# Changing a minibinder against a Streptomyces peptidase inhibitor

The target is a peptidase inhibitor family I36 protein from an unclassified Streptomyces, possibly one domain of it.

Target sequence: MGRSSLYRDDDFRGGQVSLTNSVTGITHLSNYGFNDEADSFYNNHNKDAAWYTDANYNGRRVCMHSLSSNRSFSFQDSDEASSTRKLSSATSC

Starting binder: NKKRRNRNLPIAILDPKTGEALAQFTVRITARTAAAAERELQAAVDRHLPGARVRAEPLSPDRVLIIIFAPGSNDELIVLSRDFDLD

Backbone model:
């Protein structure tokens, strides 16, 4: 059972916040002091997930494809994540 | 580059389906080891979510992985890591 994780620094380093088997979304990354901090992700889960630039799954959506990772967010995406959730088949990447 | 150490850990208990916070509190960690921090976190969690288990695993000398499990279950309700001053 894999986690879908956002990390503060490049290369899956720094603080992390994860979606788990039972936790399918986080409406406010600020709940963990993690708002506007993410610079990498690792989606070690067999379903797509996404992060969003605003809380409550609002704003621009960036996909975290199943079983994929991004070691270093682009300048546009760096320090932008405010919410994250797993996606359904209807909302999949 | 050393970052300013922050012993205040924001914790939210989320609705697992919606991701909205059902409860939110901050724990001030005074412990100097992962094991002692786990005990401090467990005590705070006991007050807000009785029966939940806390595990704190060292990732490095100054970082811990924190896992909080649902009461009576191995379901992971919270997985996060934070920089701690674990001198």
């Amino acid at each position: 059972m894999g986690r879908s994780s956002l990390y503060r620094d490049d290369d899956f380093r720094g603080g992390q916040v994860s979606l788990t088997n039972s936790v399918t979304g986080i409406t406010h990354l600020s709940n963990y002091g993690f708002n506007d901090e993410a610079d990498s992700f690792y989606n070690n889960h067999n379903k797509d997930a996404a992060w969003y630039t605003d809380a409550n799954y609002n704003g621009r959506r960036v996909c975290m494809h199943s079983l994929s990772s991004n070691r270093s967010f682009s300048f546009q995406d760096s320090d932008e994540a405010s919410s994250t959730r797993k996606l359904s088949s209807a909302t999949s990447c | 580059n050393k970052k300013r150490r922050n012993r205040n850990l924001p914790i939210a208990i989320l609705d697992p389906k919606t991701g909205e916070a059902l409860a939110q509190f901050t724990v001030r960690i005074t412990a100097r080891t992962a094991a002692a921090a786990e005990r401090e976190l467990q005590a705070a969690v006991d007050r807000h979510l009785p029966g939940a288990r806390v595990r704190a695993e060292p990732l490095s000398p100054d970082r811990v992985l924190i896992i909080i499990f649902a009461p009576g279950s191995n379901d992971e309700l919270i997985v996060l890591s934070r920089d701690f001053d674990l001198d």

All structures and binding outcomes here are computed predictions, not measurements.

## The binder's first helix, loops and last strand

What does H48N do, given that the binder's helical His48 makes no lasting contact with the target?

Prediction: Affinity falls sharply in the model. Asn48 makes no contact either, but the binder's Ala12 and Leu14 lose their packing against the target's Tyr32, and Leu14 also leaves the target's Ile26. A few contacts form elsewhere, so the effect may be an indirect shift in how the binder sits.

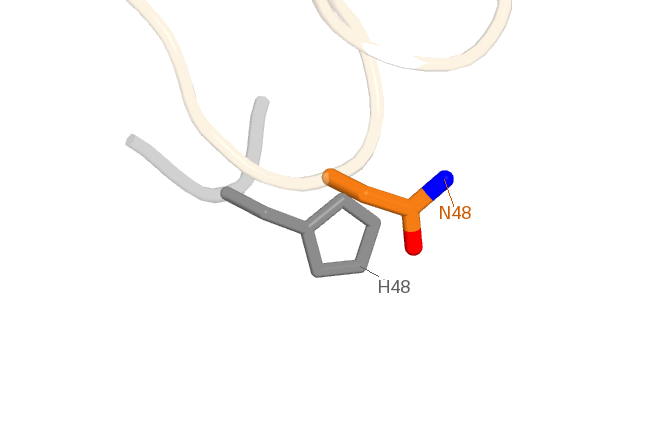
H48N, with no target residue near enough to draw; close-ups show old side chains in gray, new ones in orange and target residues in blue. Here and below, any dashes link polar atoms that lie close in one sampled model; a bond that most other predictions lack is treated as absent in the text.

The binder's Val79, in its last strand, rests against the target's Arg3, Ser18 and Thr20 and forms a backbone hydrogen bond with Ser18. How does V79S fare?

Prediction: This mutant is far less likely to bind, by the model, which cannot place it reliably. Serine probably gives up both valine's nonpolar packing and its preference for a strand.

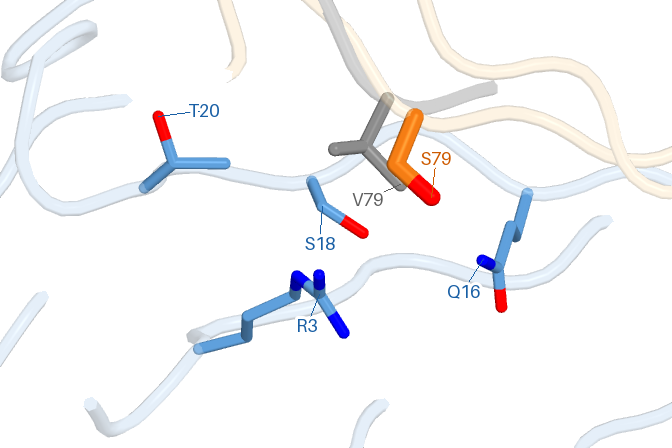
V79S with the target's Arg3, Gln16, Ser18 and Thr20.

What about T18S+E20S+D75Q+D83E? The binder's Thr18 hydrogen-bonds through its backbone to the target's Tyr57, while Glu20 lies against the target's Thr27 and Asp75 against its Ser22. The binder's Asp83 forms a salt bridge with the target's Arg8.

Prediction: The predicted affinity drops steeply. Gln75 keeps its contact, but Ser18 and Ser20 lose theirs, and the binder's Leu14 again comes unpacked. Glu83 loses the salt bridge and sits near the target's Asp9, where like charges may repel. No single change can be assigned the blame.

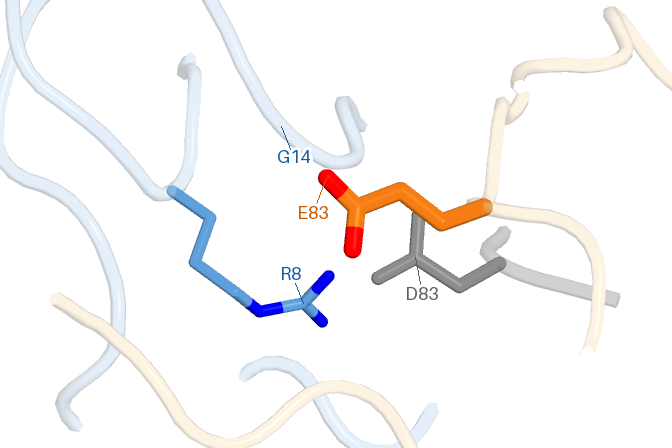
D83E with the target's Arg8 and Gly14.

The binder's Leu80 leans on the target's Tyr32. What follows from L80I?

Prediction: The predicted affinity rises, and this mutant becomes the working design. Ile80 keeps Tyr32 and also reaches the target's Val17. Branching close to the backbone, isoleucine probably suits both the strand and this hydrophobic patch.

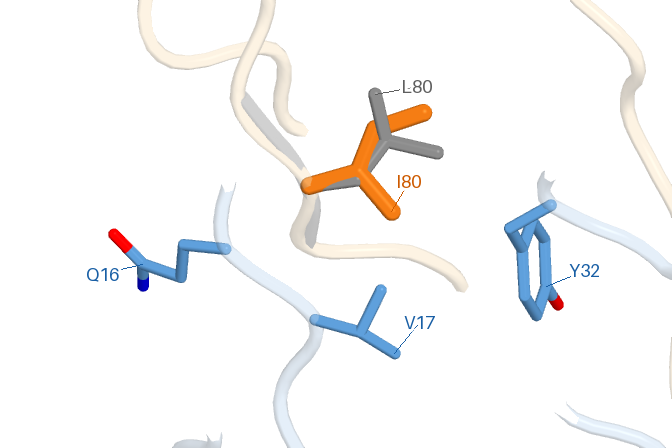
L80I with the target's Gln16, Val17 and Tyr32.

Does N74D matter, at a binder loop position with no regular target contact?

Prediction: The computed affinity holds level, and the change is not kept. Asp74 also finds no partner, so its charge seems to make little difference.

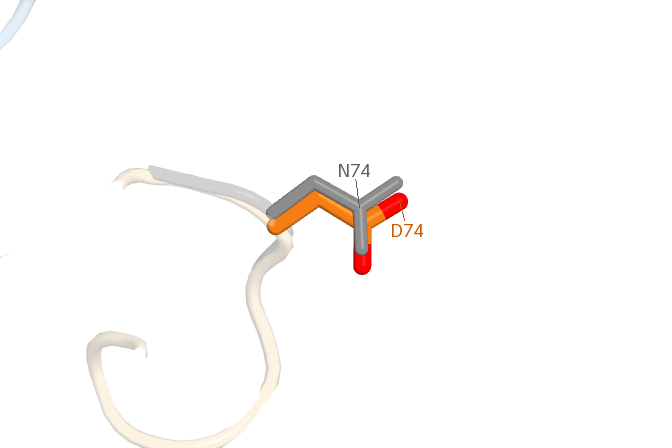
N74D, with no target residue near enough to draw.

## Around the target's Thr27, Arg3 and Ser18

How does E20D+L49Y perform, where the binder's Glu20 lies against the target's Thr27 and Leu49 has no lasting contact?

Prediction: By the model, binding becomes much less likely. Neither new residue holds a contact, and the binder's Leu14 leaves the target's Ile26 and Tyr32. The binder's Lys2 gains a salt bridge to the target's Asp79, which apparently cannot offset the rearrangement.

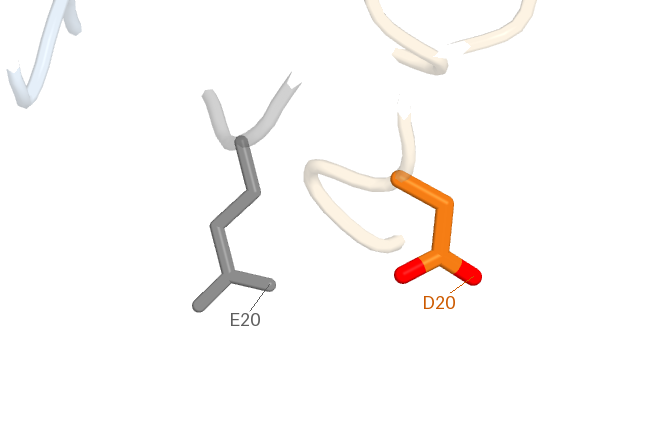
E20D, with the old binder overlaid on the new pose and no target residue near enough to draw.

R5Y+V79D replaces the binder's Arg5, which has no settled contact, and Val79, which meets the target's Arg3, Ser18 and Thr20. What is the result?

Prediction: There is a large fall in predicted affinity, and no dependable pose emerges. Aspartate could in principle pair with Arg3, but it is a poor strand former and lacks valine's nonpolar surface. The change to Tyr5 may also contribute.

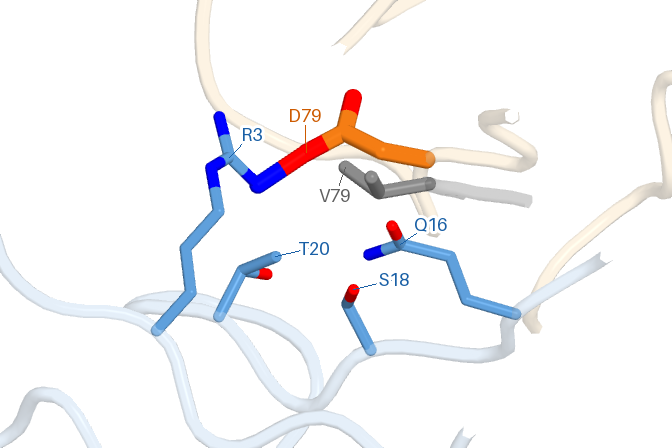
V79D with the target's Arg3, Gln16, Ser18 and Thr20.

The binder's Ile67 only grazes the target's Arg3. What does I67V do?

Prediction: The modelled affinity is essentially unchanged, so Ile67 stays. Valine grazes Arg3 too, suggesting that the missing methyl group adds little.

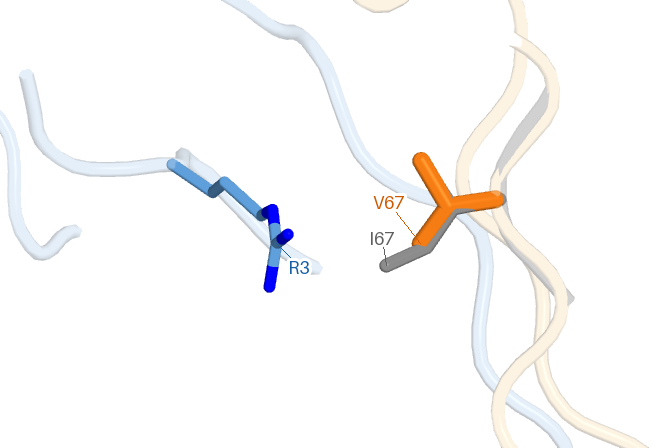
I67V with the target's Arg3.

What happens with A21L+V79F, which enlarges the binder's Ala21, just brushing the target's Asn31, and Val79, set against the target's Arg3, Ser18 and Thr20?

Prediction: The mutant is much less likely to bind, by the model, and its placement is uncertain. Leu21 may share responsibility, but serine, aspartate and phenylalanine at binder position 79 all point toward a need for a compact, branched, nonpolar side chain.

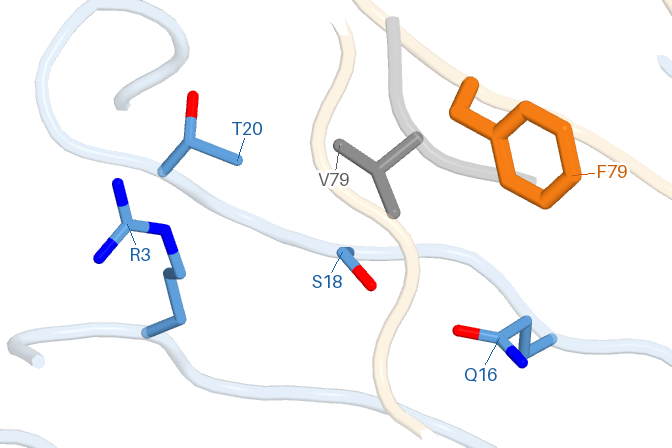
V79F with the target's Arg3, Gln16, Ser18 and Thr20.

E20R reverses the charge of the binder's Glu20, which lies against the target's Thr27. How does it fare?

Prediction: The computed affinity falls a long way. Arg20 makes no lasting contact, and the binder's Ala12 and Leu14 slip off the target's Tyr32. As His48's replacement also disturbs this packing, the region around the binder's Leu14 may be easily unsettled.

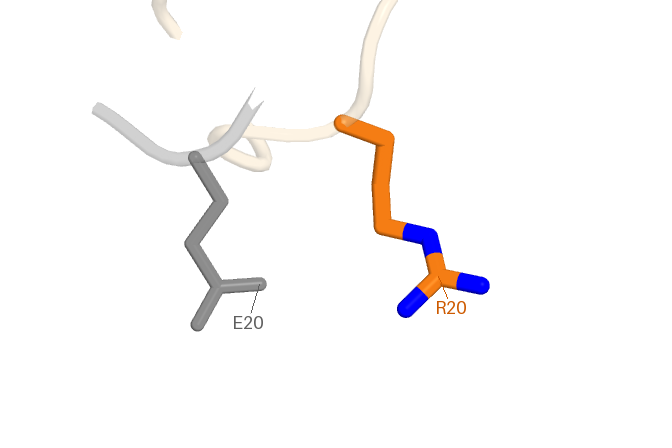
E20R, with the old binder overlaid on the new pose and no target residue near enough to draw.

## The binder loop beside the target's Val23 and Thr24

The binder's Leu14 sits against the target's Ile26 and Tyr32, while Asp15 has no regular partner. What does L14P+D15N bring?

Prediction: Binding is more likely, by the model, and both changes enter the working design. The binder's Pro14 and Pro16 now pack against the target's Val23, and its Leu65 meets the target's Gln16. Asn15 makes no steady contact. Proline may stiffen the entry to the loop, though the two changes are not tested separately.

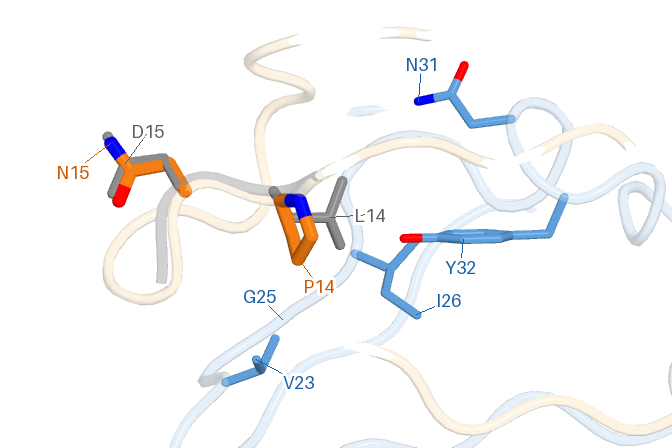
L14P+D15N with the target's Val23, Gly25, Ile26, Asn31 and Tyr32.

The binder's Glu20 now only skims the target's Thr27. What does E20D do on its own?

Prediction: The predicted affinity hardly moves, and Glu20 is retained. Asp20 lightly touches the target's Thr27 and Asn56, while the binder's Leu65 loses its contact. Position 20 may matter less now that the loop sits differently, though the earlier Asp20 mutant also carried L49Y.

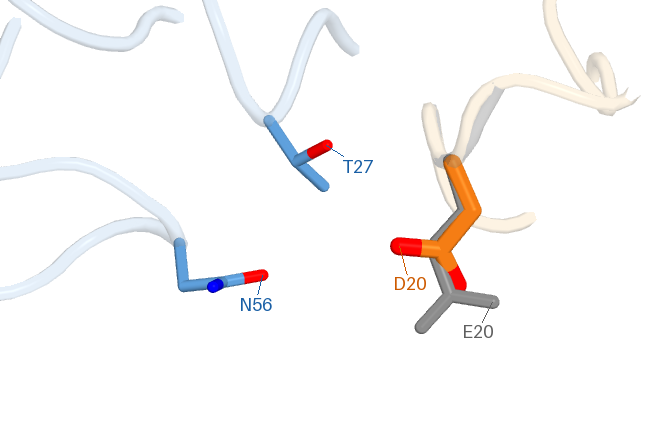
E20D with the target's Thr27 and Asn56.

How does K17N+A37L+L49Y+S60D compare? The binder's Lys17 is in slight contact with the target's Thr24, and the other three residues have no lasting contact.

Prediction: Affinity rises in the model, and all four changes are carried forward. Asn17 hydrogen-bonds through its backbone to the target's Thr24, while the other three remain without target partners. The binder's Ile11 gains a backbone hydrogen bond with the target's Asn31, and its Arg63 bonds to the backbone of the target's Phe12. Better seating of the binder could explain the gain, but no one change can be credited.

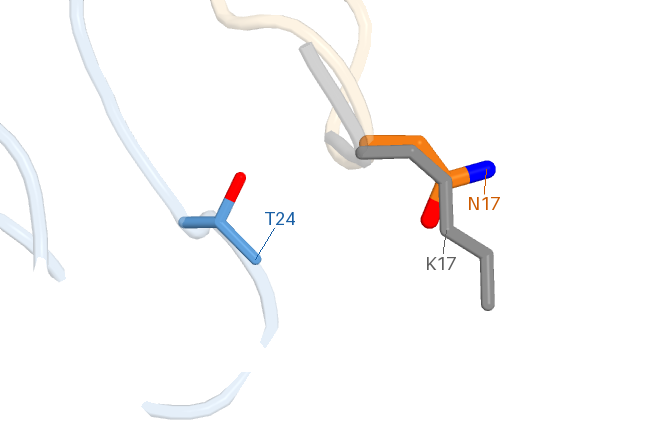
K17N with the target's Thr24.

## The binder's N-terminus and first strand

What comes of K2R+P10T+A12V+L59Q? The binder's Lys2 hydrogen-bonds to the backbone of the target's Arg8 and Glu37 and forms a salt bridge with its Asp79. The binder's Pro10 rests on the target's Tyr32 and Gly33, Ala12 on its Asn31 and Tyr32, and Leu59 grazes its Gln16.

Prediction: The predicted affinity plunges. Arg2 loses the lysine's contacts and Thr10 only brushes the target's Asn31, while Val12 and Gln59 keep their predecessors' contacts. The hydrogen bonds recently gained by the binder's Ile11 and Arg63 disappear. A less snug first strand is one plausible cause.

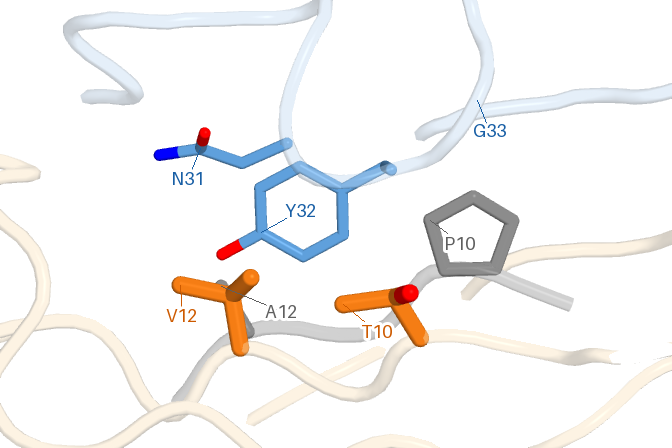
P10T+A12V with the target's Asn31, Tyr32 and Gly33.

And K2R alone, replacing the binder lysine that engages the target's Arg8, Glu37 and Asp79?

Prediction: The mutant is about as likely to bind, by the model, and is not adopted. Arg2 again holds no contact, so these interactions seem dispensable. The previous fall probably involves the other three changes.

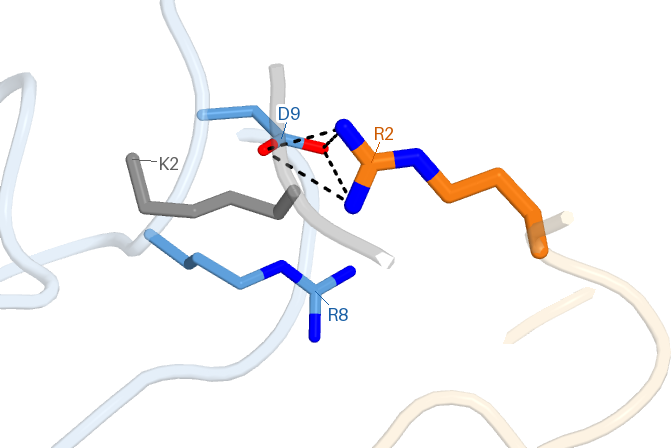
K2R with the target's Arg8 and Asp9, the old binder overlaid on the new pose.

The binder's Ile11 shares a backbone hydrogen bond with the target's Asn31, and Glu20 skims the target's Thr27. What does I11L+E20S do?

Prediction: The computed affinity stays about the same, and the working design stands. Both contacts survive, although the binder's Ser81 loses a hydrogen bond to the target's Gln16. Leucine probably serves because the bond at position 11 uses only the backbone.

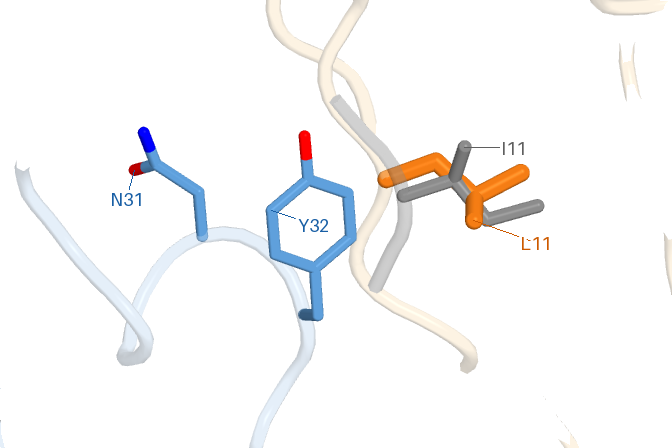
I11L with the target's Asn31 and Tyr32.

## The whole interface

The best design carries L14P+D15N+K17N+A37L+L49Y+S60D+L80I. Its predicted affinity is far above that of the starting binder, and its interface is modelled with confidence.

Final binder: NKKRRNRNLPIAIPNPNTGEALAQFTVRITARTAAALERELQAAVDRHYPGARVRAEPLDPDRVLIIIFAPGSNDELIVISRDFDLD

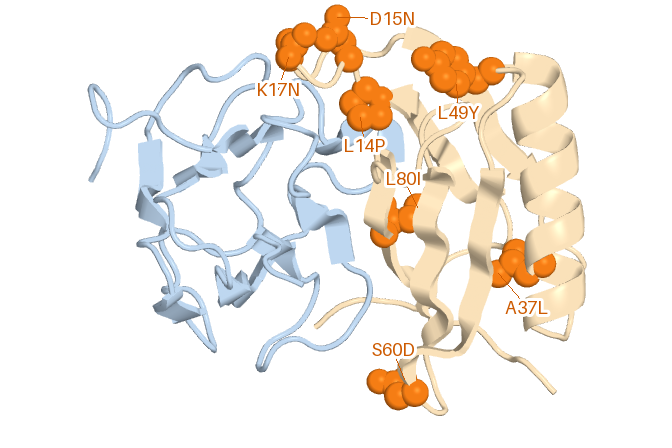
The final complex, with the target in pale blue, the binder in pale orange and side chains that differ from the start as orange spheres.

The predictions favor a binder strand paired with the target's Gln16 to Ser18. It needs compact, branched, nonpolar side chains: Val79 against the target's Arg3, Ser18 and Thr20, and Ile80 against its Val17. On either side, the binder's Glu76 and Asp83 form salt bridges with the target's Arg3 and Arg8, though neither is tested alone.

They also favor nonpolar cover for the target's Tyr32, supplied by the binder's Pro10, Ala12 and Ile78, and for its Val23, supplied by Pro14 and Pro16. Backbone hydrogen bonds to the target's Thr24, Thr27 and Asn31 complete this side. In the later designs, binder positions 2, 11 and 20 tolerate the modest swaps tried.

The model argues against polar, charged or bulky residues at binder position 79, and for caution with His48 and with arginine at position 20. Changes that loosen the first strand from the target's Asn31 and Tyr32 are generally best avoided, even when they lie away from the interface.